# Designing a helical minibinder against a methyl-accepting transducer domain

The site poses a problem of mixed chemistry. It is a mostly helical surface where alanine and glycine lie among larger hydrophobic side chains, with charged residues nearby and an N-terminal loop alongside. A binder has to cover the nonpolar parts, follow the shallow stretch and accommodate the charges.

The target was a methyl-accepting transducer domain-containing protein from Gammaproteobacteria, possibly a single domain of it: MAKIELQPPFVISALLAGRLYRMLEITKVMYISSSNAKCISIRGGDKTAGFKPITEFISDMARDTISISSKINAVALKFSITAVNEKRTNNALNNFTKAIEKLESESKAREISALIEKLHIKISELKKSQADDCKYLSALFDDISQGIRAAKVIVTNSRTEASRAGEYQTNLFAIANDLEGCSDDITSEIKICKTYLDDLTKMTGK

The starting design was a 79-residue minibinder: SKKVEEYFEAYDRFFQSALDGSGTLAELRESAEDLIRRVDALMEEVADDPEVSKQLGSSKASLEFLLTLVEEEEAEEAQ

Folding the sequences together gives this model.
């Protein structure tokens, strides 16, 4: 791993956005596969009736994941903008701190000290906002994880229903295999995303 | 997939350069825009390989997110 010990928050957020894109593409495949299976479950009547509730749950989970992912994108962007603002505010604080050391006017020194105090307050507020956003991001990923865990159980059961589907068996087994693969891949992407989120949380510290 | 490997090597170097604080914001923008042009061309070439297309799309999403941040930083520094 060629990573620096601590990456700037905006770089980590950009990498998180890329992993989220992967997760969303897998989720779209999962949605399409469940929609195909729903069509088959309707056409197959009694032979495929047990598959229909499975497809409905997967479709609902996929829609929820897409919706939550939109929220994650928005919060990650807000977090990144806040992190840039904190860096800018820290740079201003450093510049004013150095300027006050060179001042001989007591009146100007008091003006700069007042600005320094305001910058400290702003930095504290920006740090709190970042910490709150990291907690919210964690909760949003946990919501997706809960949906995926339920989906994995349901996909496992779908193989039993596929085995009972007569002439539709081959098609429904293929779809169940695809749904299982998607569920596993989404789980893996969430773990990677949570690693990046842990890195962001460490950077908002103290 | 030699072109894809070269792209990801350039992509990795770009993000490492951004981490090191190398270059100006304008240089970062130009490099990211160049990588986006390259990834768009590659995605057309490998459209029949879903996994490679997904990896390229993921890298493009990272670049576009970074460009949004660069634009925000440029707007603030213009002040």
């Amino acid at each position: 791993m060629a990573k620096i010990e601590l990456q700037p928050p905006f770089v980590i957020s950009a990498l998180l956005a890329g992993r989220l894109y992967r997760m969303l593409e897998i989720t779209k495949v999962m949605y399409i596969s469940s929609s195909n299976a729903k069509c088959i479950s309707i056409r197959g009547g009694d032979k495929t009736a047990g598959f229909k509730p499975i497809t409905e749950f997967i479709s609902d989970m996929a829609r929820d994941t897409i919706s939550i992912s939109s929220k994650i994108n928005a919060v990650a962007l807000k977090f990144s903008i806040t992190a840039v603002n904190e860096k800018r505010t820290n740079n201003a604080l450093n510049n004013f701190t150095k300027a006050i050391e060179k001042l001989e006017s007591e009146s100007k020194a008091r003006e700069i000290s007042a600005l320094i105090e305001k910058l400290h307050i702003k930095i504290s507020e920006l740090k709190k906002s970042q910490a709150d956003d990291c907690k919210y991001l964690s909760a949003l990923f946990d919501d997706i994880s809960q949906g995926i865990r339920a989906a994995k159980v349901i996909v496992t059961n779908s193989r039993t229903e596929a085995s009972r589907a007569g002439e539709y068996q081959t098609n429904l087994f293929a779809i169940a295999n695809d749904l299982e693969g998607c569920s596993d891949d989404i789980t893996s992407e969430i773990k990677i995303c949570k690693t990046y989120l842990d890195d962001l949380t460490k950077m908002t510290g103290k | 997939s030699k072109k894809v490997e070269e792209y990801f090597e350039a992509y990795d170097r770009f993000f490492q350069s951004a981490l090191d604080g190398s270059g100006t914001l304008a240089e970062l923008r130009e490099s990211a825009e160049d990588l986006i042009r390259r990834v768009d061309a590659l995605m057309e070439e490998v459209a029949d390989d879903p996994e490679v297309s997904k990896q390229l799309g993921s890298s493009k999403a990272s670049l576009e997110f970074l460009l949004t941040l660069v634009e925000e930083e440029e707007a603030e520094e213009a002040q």

Every structure and outcome described here came from computational prediction, and none was measured in a laboratory.

At the start, binder helix 1 placed Phe15 against target Ala14, and Leu19 against target Gln7, Pro8 and Val11. Binder helix 3 supplied the remaining contacts, including salt bridges from Glu51 to target Arg22 and from Glu73 to target Arg88. Each design was built on and compared with the template, meaning the best design up to that point. All substitutions were in the binder.

## Design 1: S62P

S62P ranked far lower than the starting design. Ser62, in binder helix 3, had rested against target Ala14 and hydrogen-bonded to its backbone. With proline there, no reliable binding arrangement was predicted. Proline has neither a hydroxyl nor a backbone NH, so it probably both removed that bond and disturbed the helix. The template was unchanged.

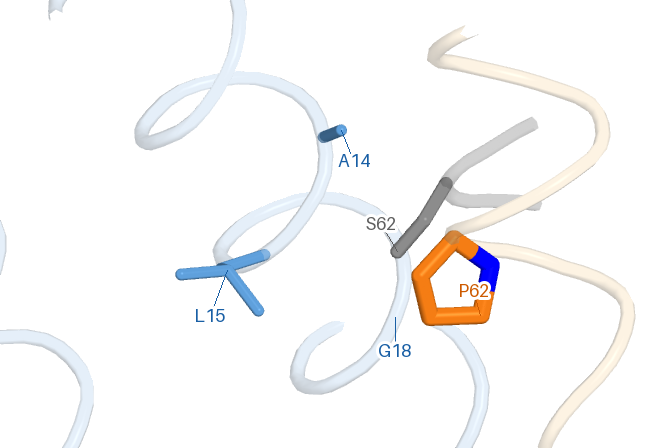
S62P is shown beside target Ala14, Leu15 and Gly18, with the old side chain in gray, the new one in orange and target residues in blue. These views use one predicted model apiece and draw its polar contacts as dashes; the description keeps to bonds found in a majority of the models.

## Design 2: G57Y/S58Q

G57Y/S58Q was predicted to be severely damaging. In binder helix 3, Gly57 had only grazed target Tyr21, while Ser58 had lain against target Gly18 and Arg22 and hydrogen-bonded to the Gly18 backbone. The variant could not be placed on the target with confidence. Both substitutions added bulk where the helices ran close together, which suggested crowding, although neither could be blamed individually. The pair was dropped.

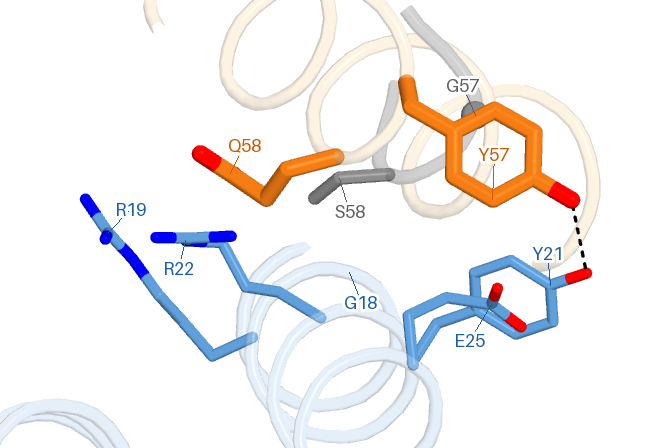
G57Y and S58Q are shown with target Gly18, Arg19, Tyr21, Arg22 and Glu25.

## Design 3: Q16V/S62P

Q16V/S62P ranked far worse than the template. Gln16, in binder helix 1, had made no consistent contact with the target, whereas Ser62 had hydrogen-bonded to the backbone of target Ala14. Again the prediction yielded no dependable complex. Proline alone had been enough to do this in design 1, so the result said little about Val16 except that it offered no rescue. Neither substitution was kept.

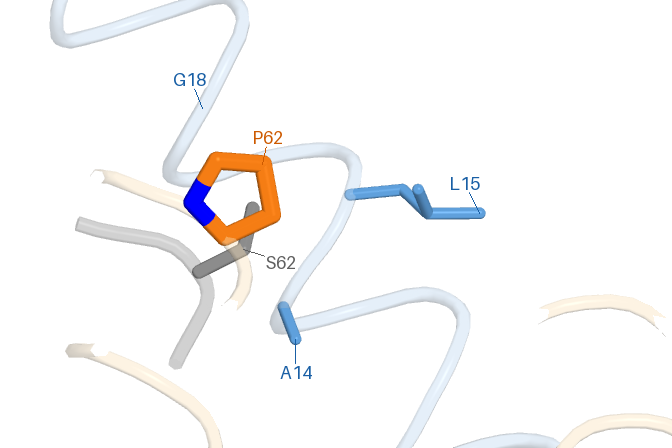
S62P is shown against target Ala14, Leu15 and Gly18.

## Design 4: L19M/K54R

L19M/K54R was far superior by the score. In binder helix 1, Met19 kept the leucine's contacts with target Pro8 and Val11 but exchanged Gln7 for Ile12, a more hydrophobic partner for a long, flexible side chain. In helix 3, Lys54 had only brushed target Tyr21 and Arg22, and Arg54 now sat near the like charge of Arg22.

Elsewhere, binder Phe15 reached target Leu15, and binder Thr24 and Leu25 met Lys3 and Ile4 in the target's loop, while binder Leu66 left target Phe10. Better nonpolar coverage was a plausible explanation, but the substitutions were not tested separately. This design became the template.

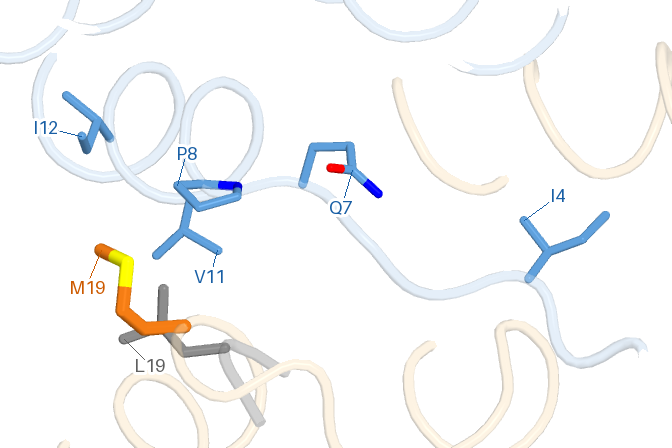
L19M is shown among target Ile4, Gln7, Pro8, Val11 and Ile12.

## Design 5: S58G

S58G ranked higher than the template. Binder Ser58 had hydrogen-bonded to the backbone of target Gly18, whereas Gly58 made only glancing contact with Gly18, Tyr21 and Arg22. The close approach of like charges between binder Arg54 and target Arg22 disappeared, as did contacts from binder Thr24 to target Lys3 and binder Glu73 to target Phe10.

The design thus improved despite giving up a hydrogen bond. Removing the side chain may have let the helices settle together more comfortably, a reading consistent with the poor result of the pair containing Gln58. Gly58 was carried forward.

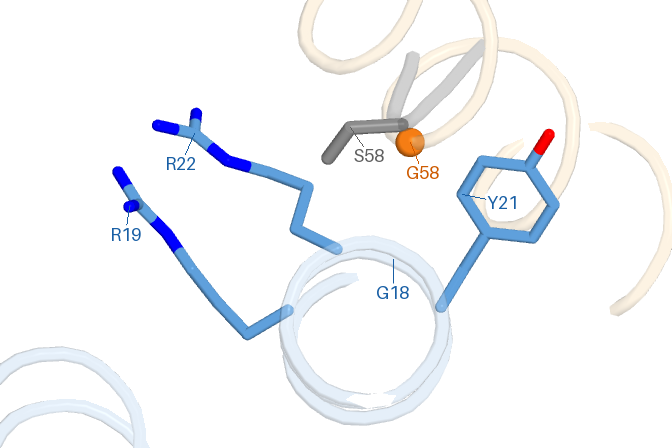
S58G is shown opposite target Gly18, Arg19, Tyr21 and Arg22.

## Design 6: Q55E/F65Q

Q55E/F65Q was predicted to be advantageous. Both positions lay in binder helix 3. Gln55 had scarcely reached target Arg22, but Glu55 formed a salt bridge and a backbone hydrogen bond with it, at the price of approaching the like-charged target Glu189. Phe65 had covered target Ser13, Ala14, Ala17, Ala76 and Leu77, of which Gln65 retained only Ala14 and Ala17.

Binder Met19 gained target Met203, and binder Glu73 regained target Phe10. Contacts were lost from binder Phe15, Thr68 and Leu69 to target Ala14, Leu77 and Ser80, respectively. The new charge pairing may have outweighed the reduced packing, or glutamine may have fitted the shallow surface better. Both substitutions entered the template.

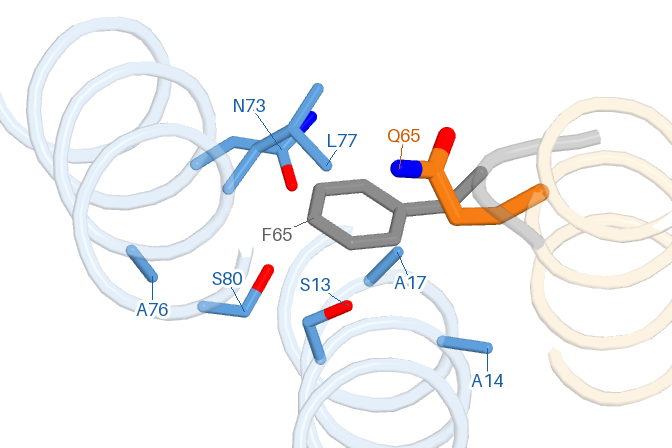
F65Q is shown with target Ser13, Ala14, Ala17, Asn73, Ala76, Leu77 and Ser80.

## Design 7: E77A

E77A ranked level with the template. Glu77, near the end of binder helix 3, had skimmed Ala2 and Ile4 in the target's loop, and Ala77 settled against Ile4. A methyl group suits that nonpolar neighbor, but so small a contact at the edge apparently mattered little. The template kept Glu77.

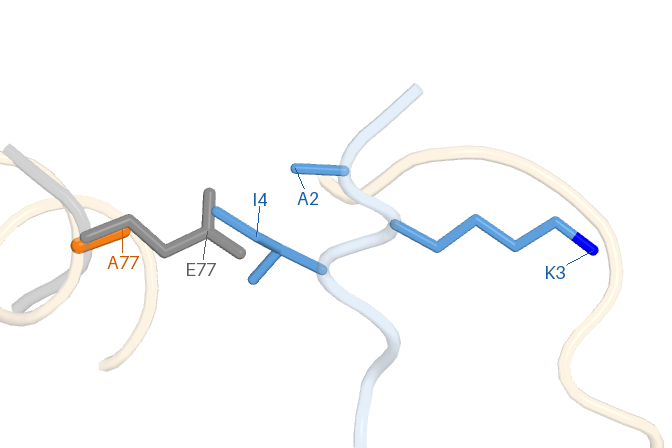
E77A is shown next to target Ala2, Lys3 and Ile4.

## Design 8: F15V

F15V was predicted to be tolerated, with no clear gain. In binder helix 1, Phe15 had touched target Val11 and Leu15, and the smaller valine reached only Leu15. Binder Gln65 gained hydrogen bonds to target Ser13, including its backbone. Meanwhile, binder Met19 and Leu25 lost target Met203 and Leu6, respectively, and the salt bridge from binder Glu55 to target Arg22 opened. These changes may have offset one another, and an aromatic ring appeared dispensable here. The template stayed as it was.

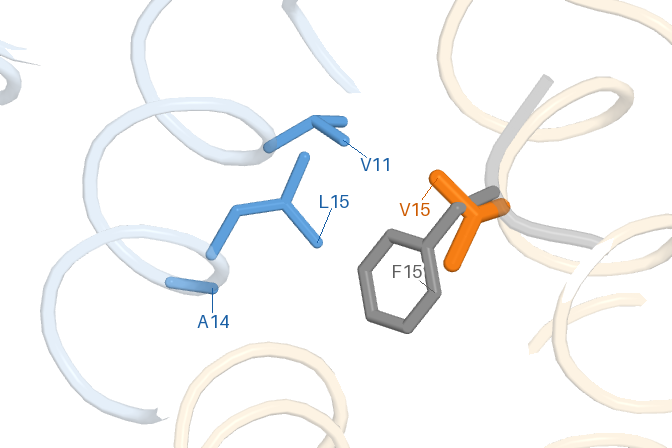
F15V is shown facing target Val11, Ala14 and Leu15.

## Design 9: R54L

R54L was neither superior nor inferior by the score. Arg54 in binder helix 3 had come to lie against target Arg22, Glu25 and Ile26, and leucine met the same residues. This suggested that the arginine's hydrocarbon stem was serving as a packing surface and that its charge was not required. Arg54 remained in the template.

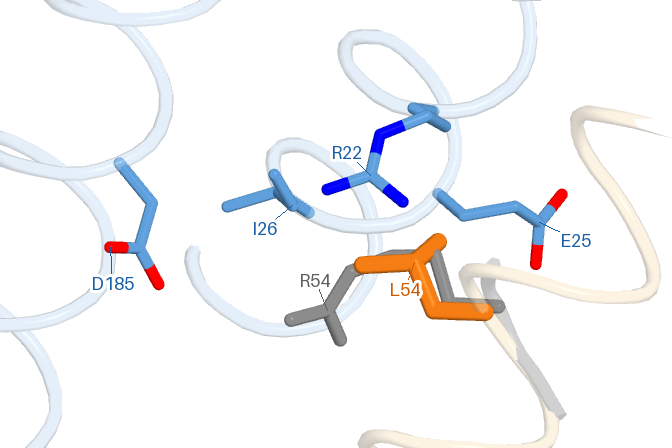
R54L is shown with target Arg22, Glu25, Ile26 and Asp185.

## Design 10: Y11K/G21Q

Y11K/G21Q ranked far lower, and its position on the target became uncertain. Tyr11 in binder helix 1 had made only marginal contact with target Leu15, as had Gly21, in the following loop, with target Glu5. Those contacts did not explain so large a loss. The tyrosine may have supported the binder's own fold, or the loop may have needed glycine's backbone freedom. The pair was discarded.

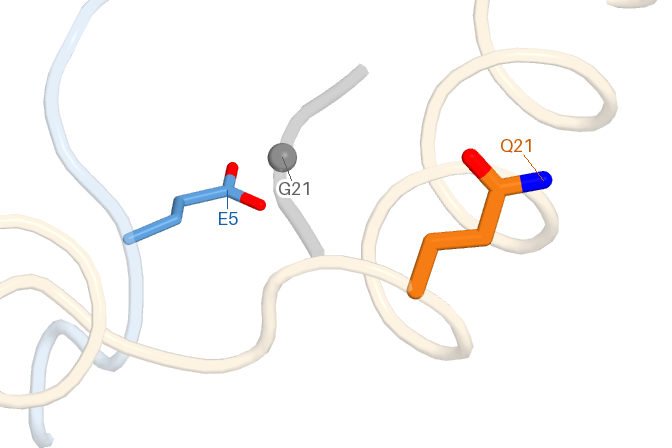
G21Q is shown near target Glu5, with the variant laid onto the earlier design's pose.

## Design 11: M19Y/E55W

M19Y/E55W ranked worse than the template, and the binder shifted on the target. In helix 1, Tyr19 kept target Val11 and Ile12, lost Pro8 and Met203, reached Leu15 and Tyr196, and hydrogen-bonded to Asp199. In helix 3, Trp55 gave up the glutamate's bonds to target Arg22 and lay against Leu20, Tyr21, Leu24 and Asn73.

Binder Val4 and Phe8 also met target Tyr21, and binder Tyr11 hydrogen-bonded to the backbone of target Ala14. However, binder Leu25 lost target Leu6, and binder Arg54 lost target Glu25 and Ile26. The large aromatic residues seemed to have found new partners at the expense of a better overall fit. Neither was retained.

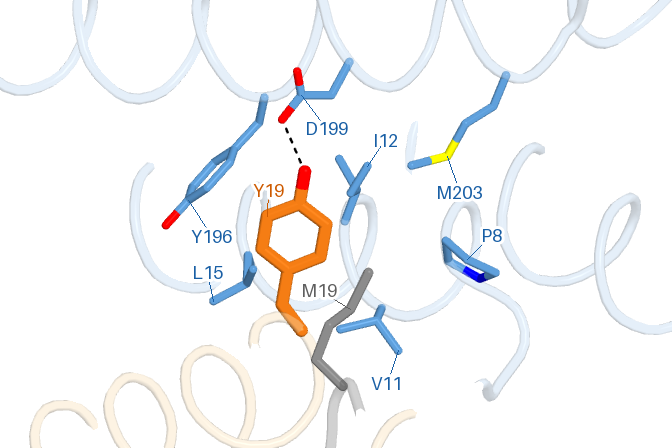
M19Y is shown with target Pro8, Val11, Ile12, Leu15, Tyr196, Asp199 and Met203.

## Design 12: L28A/L66I

L28A/L66I ranked about the same as the template. Leu28 in binder helix 2 and Leu66 in helix 3 had both contacted Leu6 in the target's loop. Ala28 almost lost that contact, while Ile66 kept it and added target Ala14. Either the changes compensated for each other or the other binder residues around Leu6 covered it well enough. The template was unchanged.

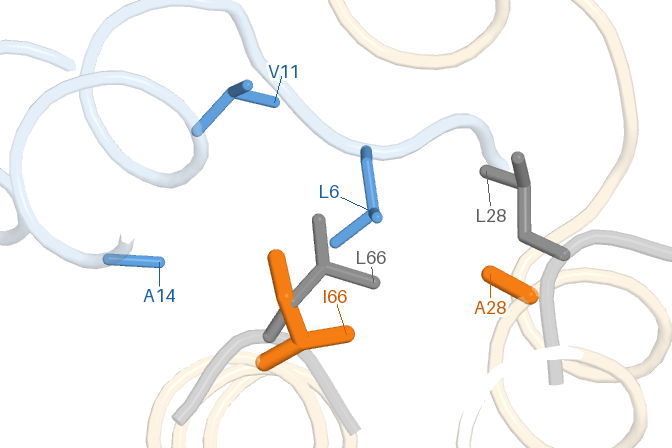
L28A and L66I are shown around target Leu6, Val11 and Ala14.

## Design 13: F15L/S62L

F15L/S62L was far inferior by the score. Binder Leu15 kept the phenylalanine's contact with target Leu15 but lost Val11. Binder Ser62 had hydrogen-bonded to the backbone of target Ala14 and Gly18, whereas Leu62 could only press against Ala14 and Leu15. Binder Gln65 gained a hydrogen bond to the backbone of target Ser13, but binder Met19 lost target Pro8, Ile12 and Met203.

Since valine had been tolerated at position 15, Leu62 was the likelier cause, perhaps wedging the helices apart as well as removing the serine's bonds. It was not tested alone, and the pair was dropped.

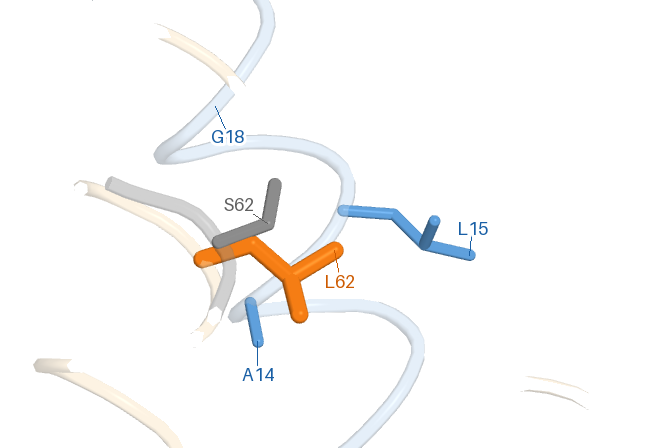
S62L is shown opposite target Ala14, Leu15 and Gly18.

## Design 14: F15Y/L25V

F15Y/L25V was predicted to be highly damaging. Binder Phe15 had lain against target Val11 and Leu15, and Leu25 in binder helix 2 against target Leu6. The variant gave no trustworthy complex to inspect. Tyrosine may have forced a hydroxyl into a nonpolar contact, while the shorter, β-branched valine may have weakened helix 2 or its reach toward Leu6. The template kept both original residues.

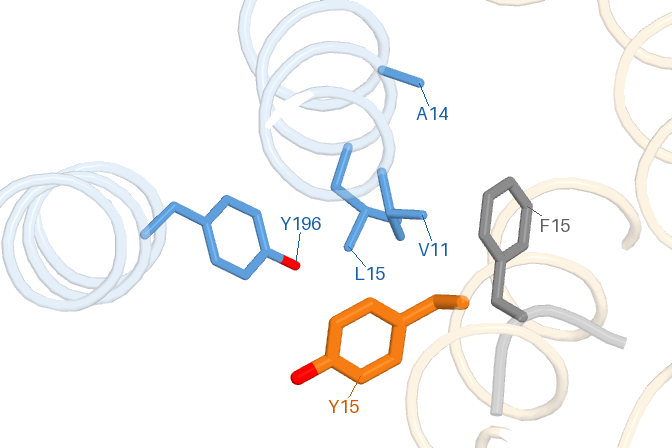
F15Y is shown with target Val11, Ala14, Leu15 and Tyr196.

## Design 15: F15Y/A61P

F15Y/A61P ranked far worse, with no convincing placement on the target. Besides altering the contact of binder Phe15 with target Val11 and Leu15, it put proline into helix 3 where Ala61 had rested on target Tyr21. A second large loss made Tyr15 suspect, but a proline in mid-helix could have been sufficient by itself. Neither substitution was adopted.

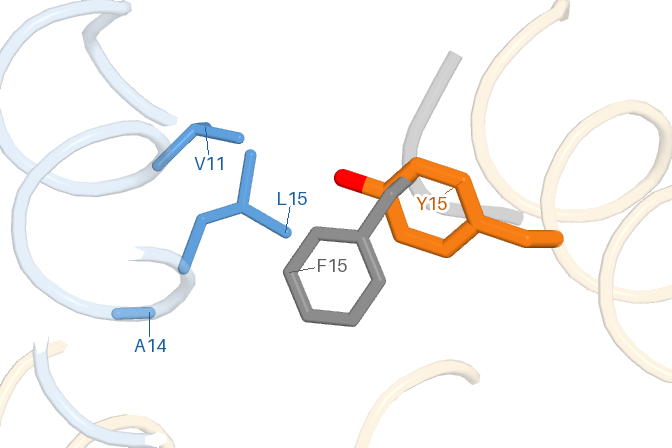
F15Y is shown near target Val11, Ala14 and Leu15, with the variant laid onto the earlier design's pose.

## Design 16: F15I/E76T

F15I/E76T was predicted to be tolerated but brought no advantage. Like valine before it, binder Ile15 kept target Leu15 and lost Val11. In helix 3, Thr76 gave up the glutamate's salt bridge to target Arg88 and found no lasting partner.

Binder Gln65 again hydrogen-bonded to target Ser13. Binder Met19 lost target Met203, binder Glu55 lost its salt bridge to target Arg22, and binder Ser62 lost its bond to the target Gly18 backbone. The Glu76 bridge appeared expendable, possibly because binder Glu73 also paired with Arg88. The template was retained.

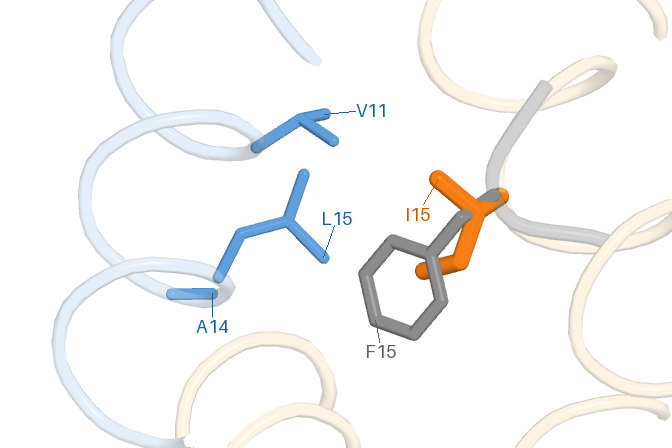
F15I is shown beside target Val11, Ala14 and Leu15.

## What the predictions favor at this site

The best design was design 6, carrying L19M/K54R/Q55E/S58G/F65Q. It ranked far higher than the start, and its interface was predicted with confidence.

Its sequence was: SKKVEEYFEAYDRFFQSAMDGSGTLAELRESAEDLIRRVDALMEEVADDPEVSRELGGSKASLEQLLTLVEEEEAEEAQ

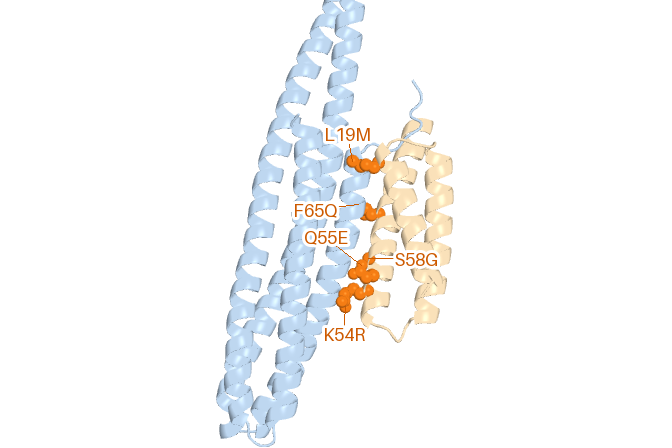
The whole final complex is shown with the target in pale blue, the binder in pale orange and the side chains that differ from the start as orange spheres.

The predictions favored small binder residues facing the target helix from Ala14 to Tyr21: Gly58, Ala61 and a Ser62 that could hydrogen-bond to the backbone of target Ala14 and Gly18. Binder Gln65 covered target Ala14 and Ala17, so an aromatic ring was not needed there.

Nonpolar side chains were favored around this stretch. Binder Met19, introduced together with Arg54 in the largest gain, covered target Pro8, Val11, Ile12 and Met203. At binder position 15, phenylalanine, valine and isoleucine all served against target Leu15. Binder Leu25, Leu28, Leu66 and Val70 surrounded target Leu6, and binder Leu69 met target Phe10 and Leu77.

Acidic binder residues suited the target's arginines, with Glu55 at Arg22 and Glu73 and Glu76 at Arg88, although designs that lost the Glu55 or Glu76 bridge could rank equally well. Binder position 54 accepted either arginine or leucine against target Arg22, Glu25 and Ile26.

The clearest thing to avoid in the binder was proline at position 62. On the evidence of paired substitutions only, the predictions also disfavored proline at 61, bulk at 57, 58 or 62, tyrosine at 15, large aromatics at 19 and 55, and replacing Tyr11 and Gly21 together.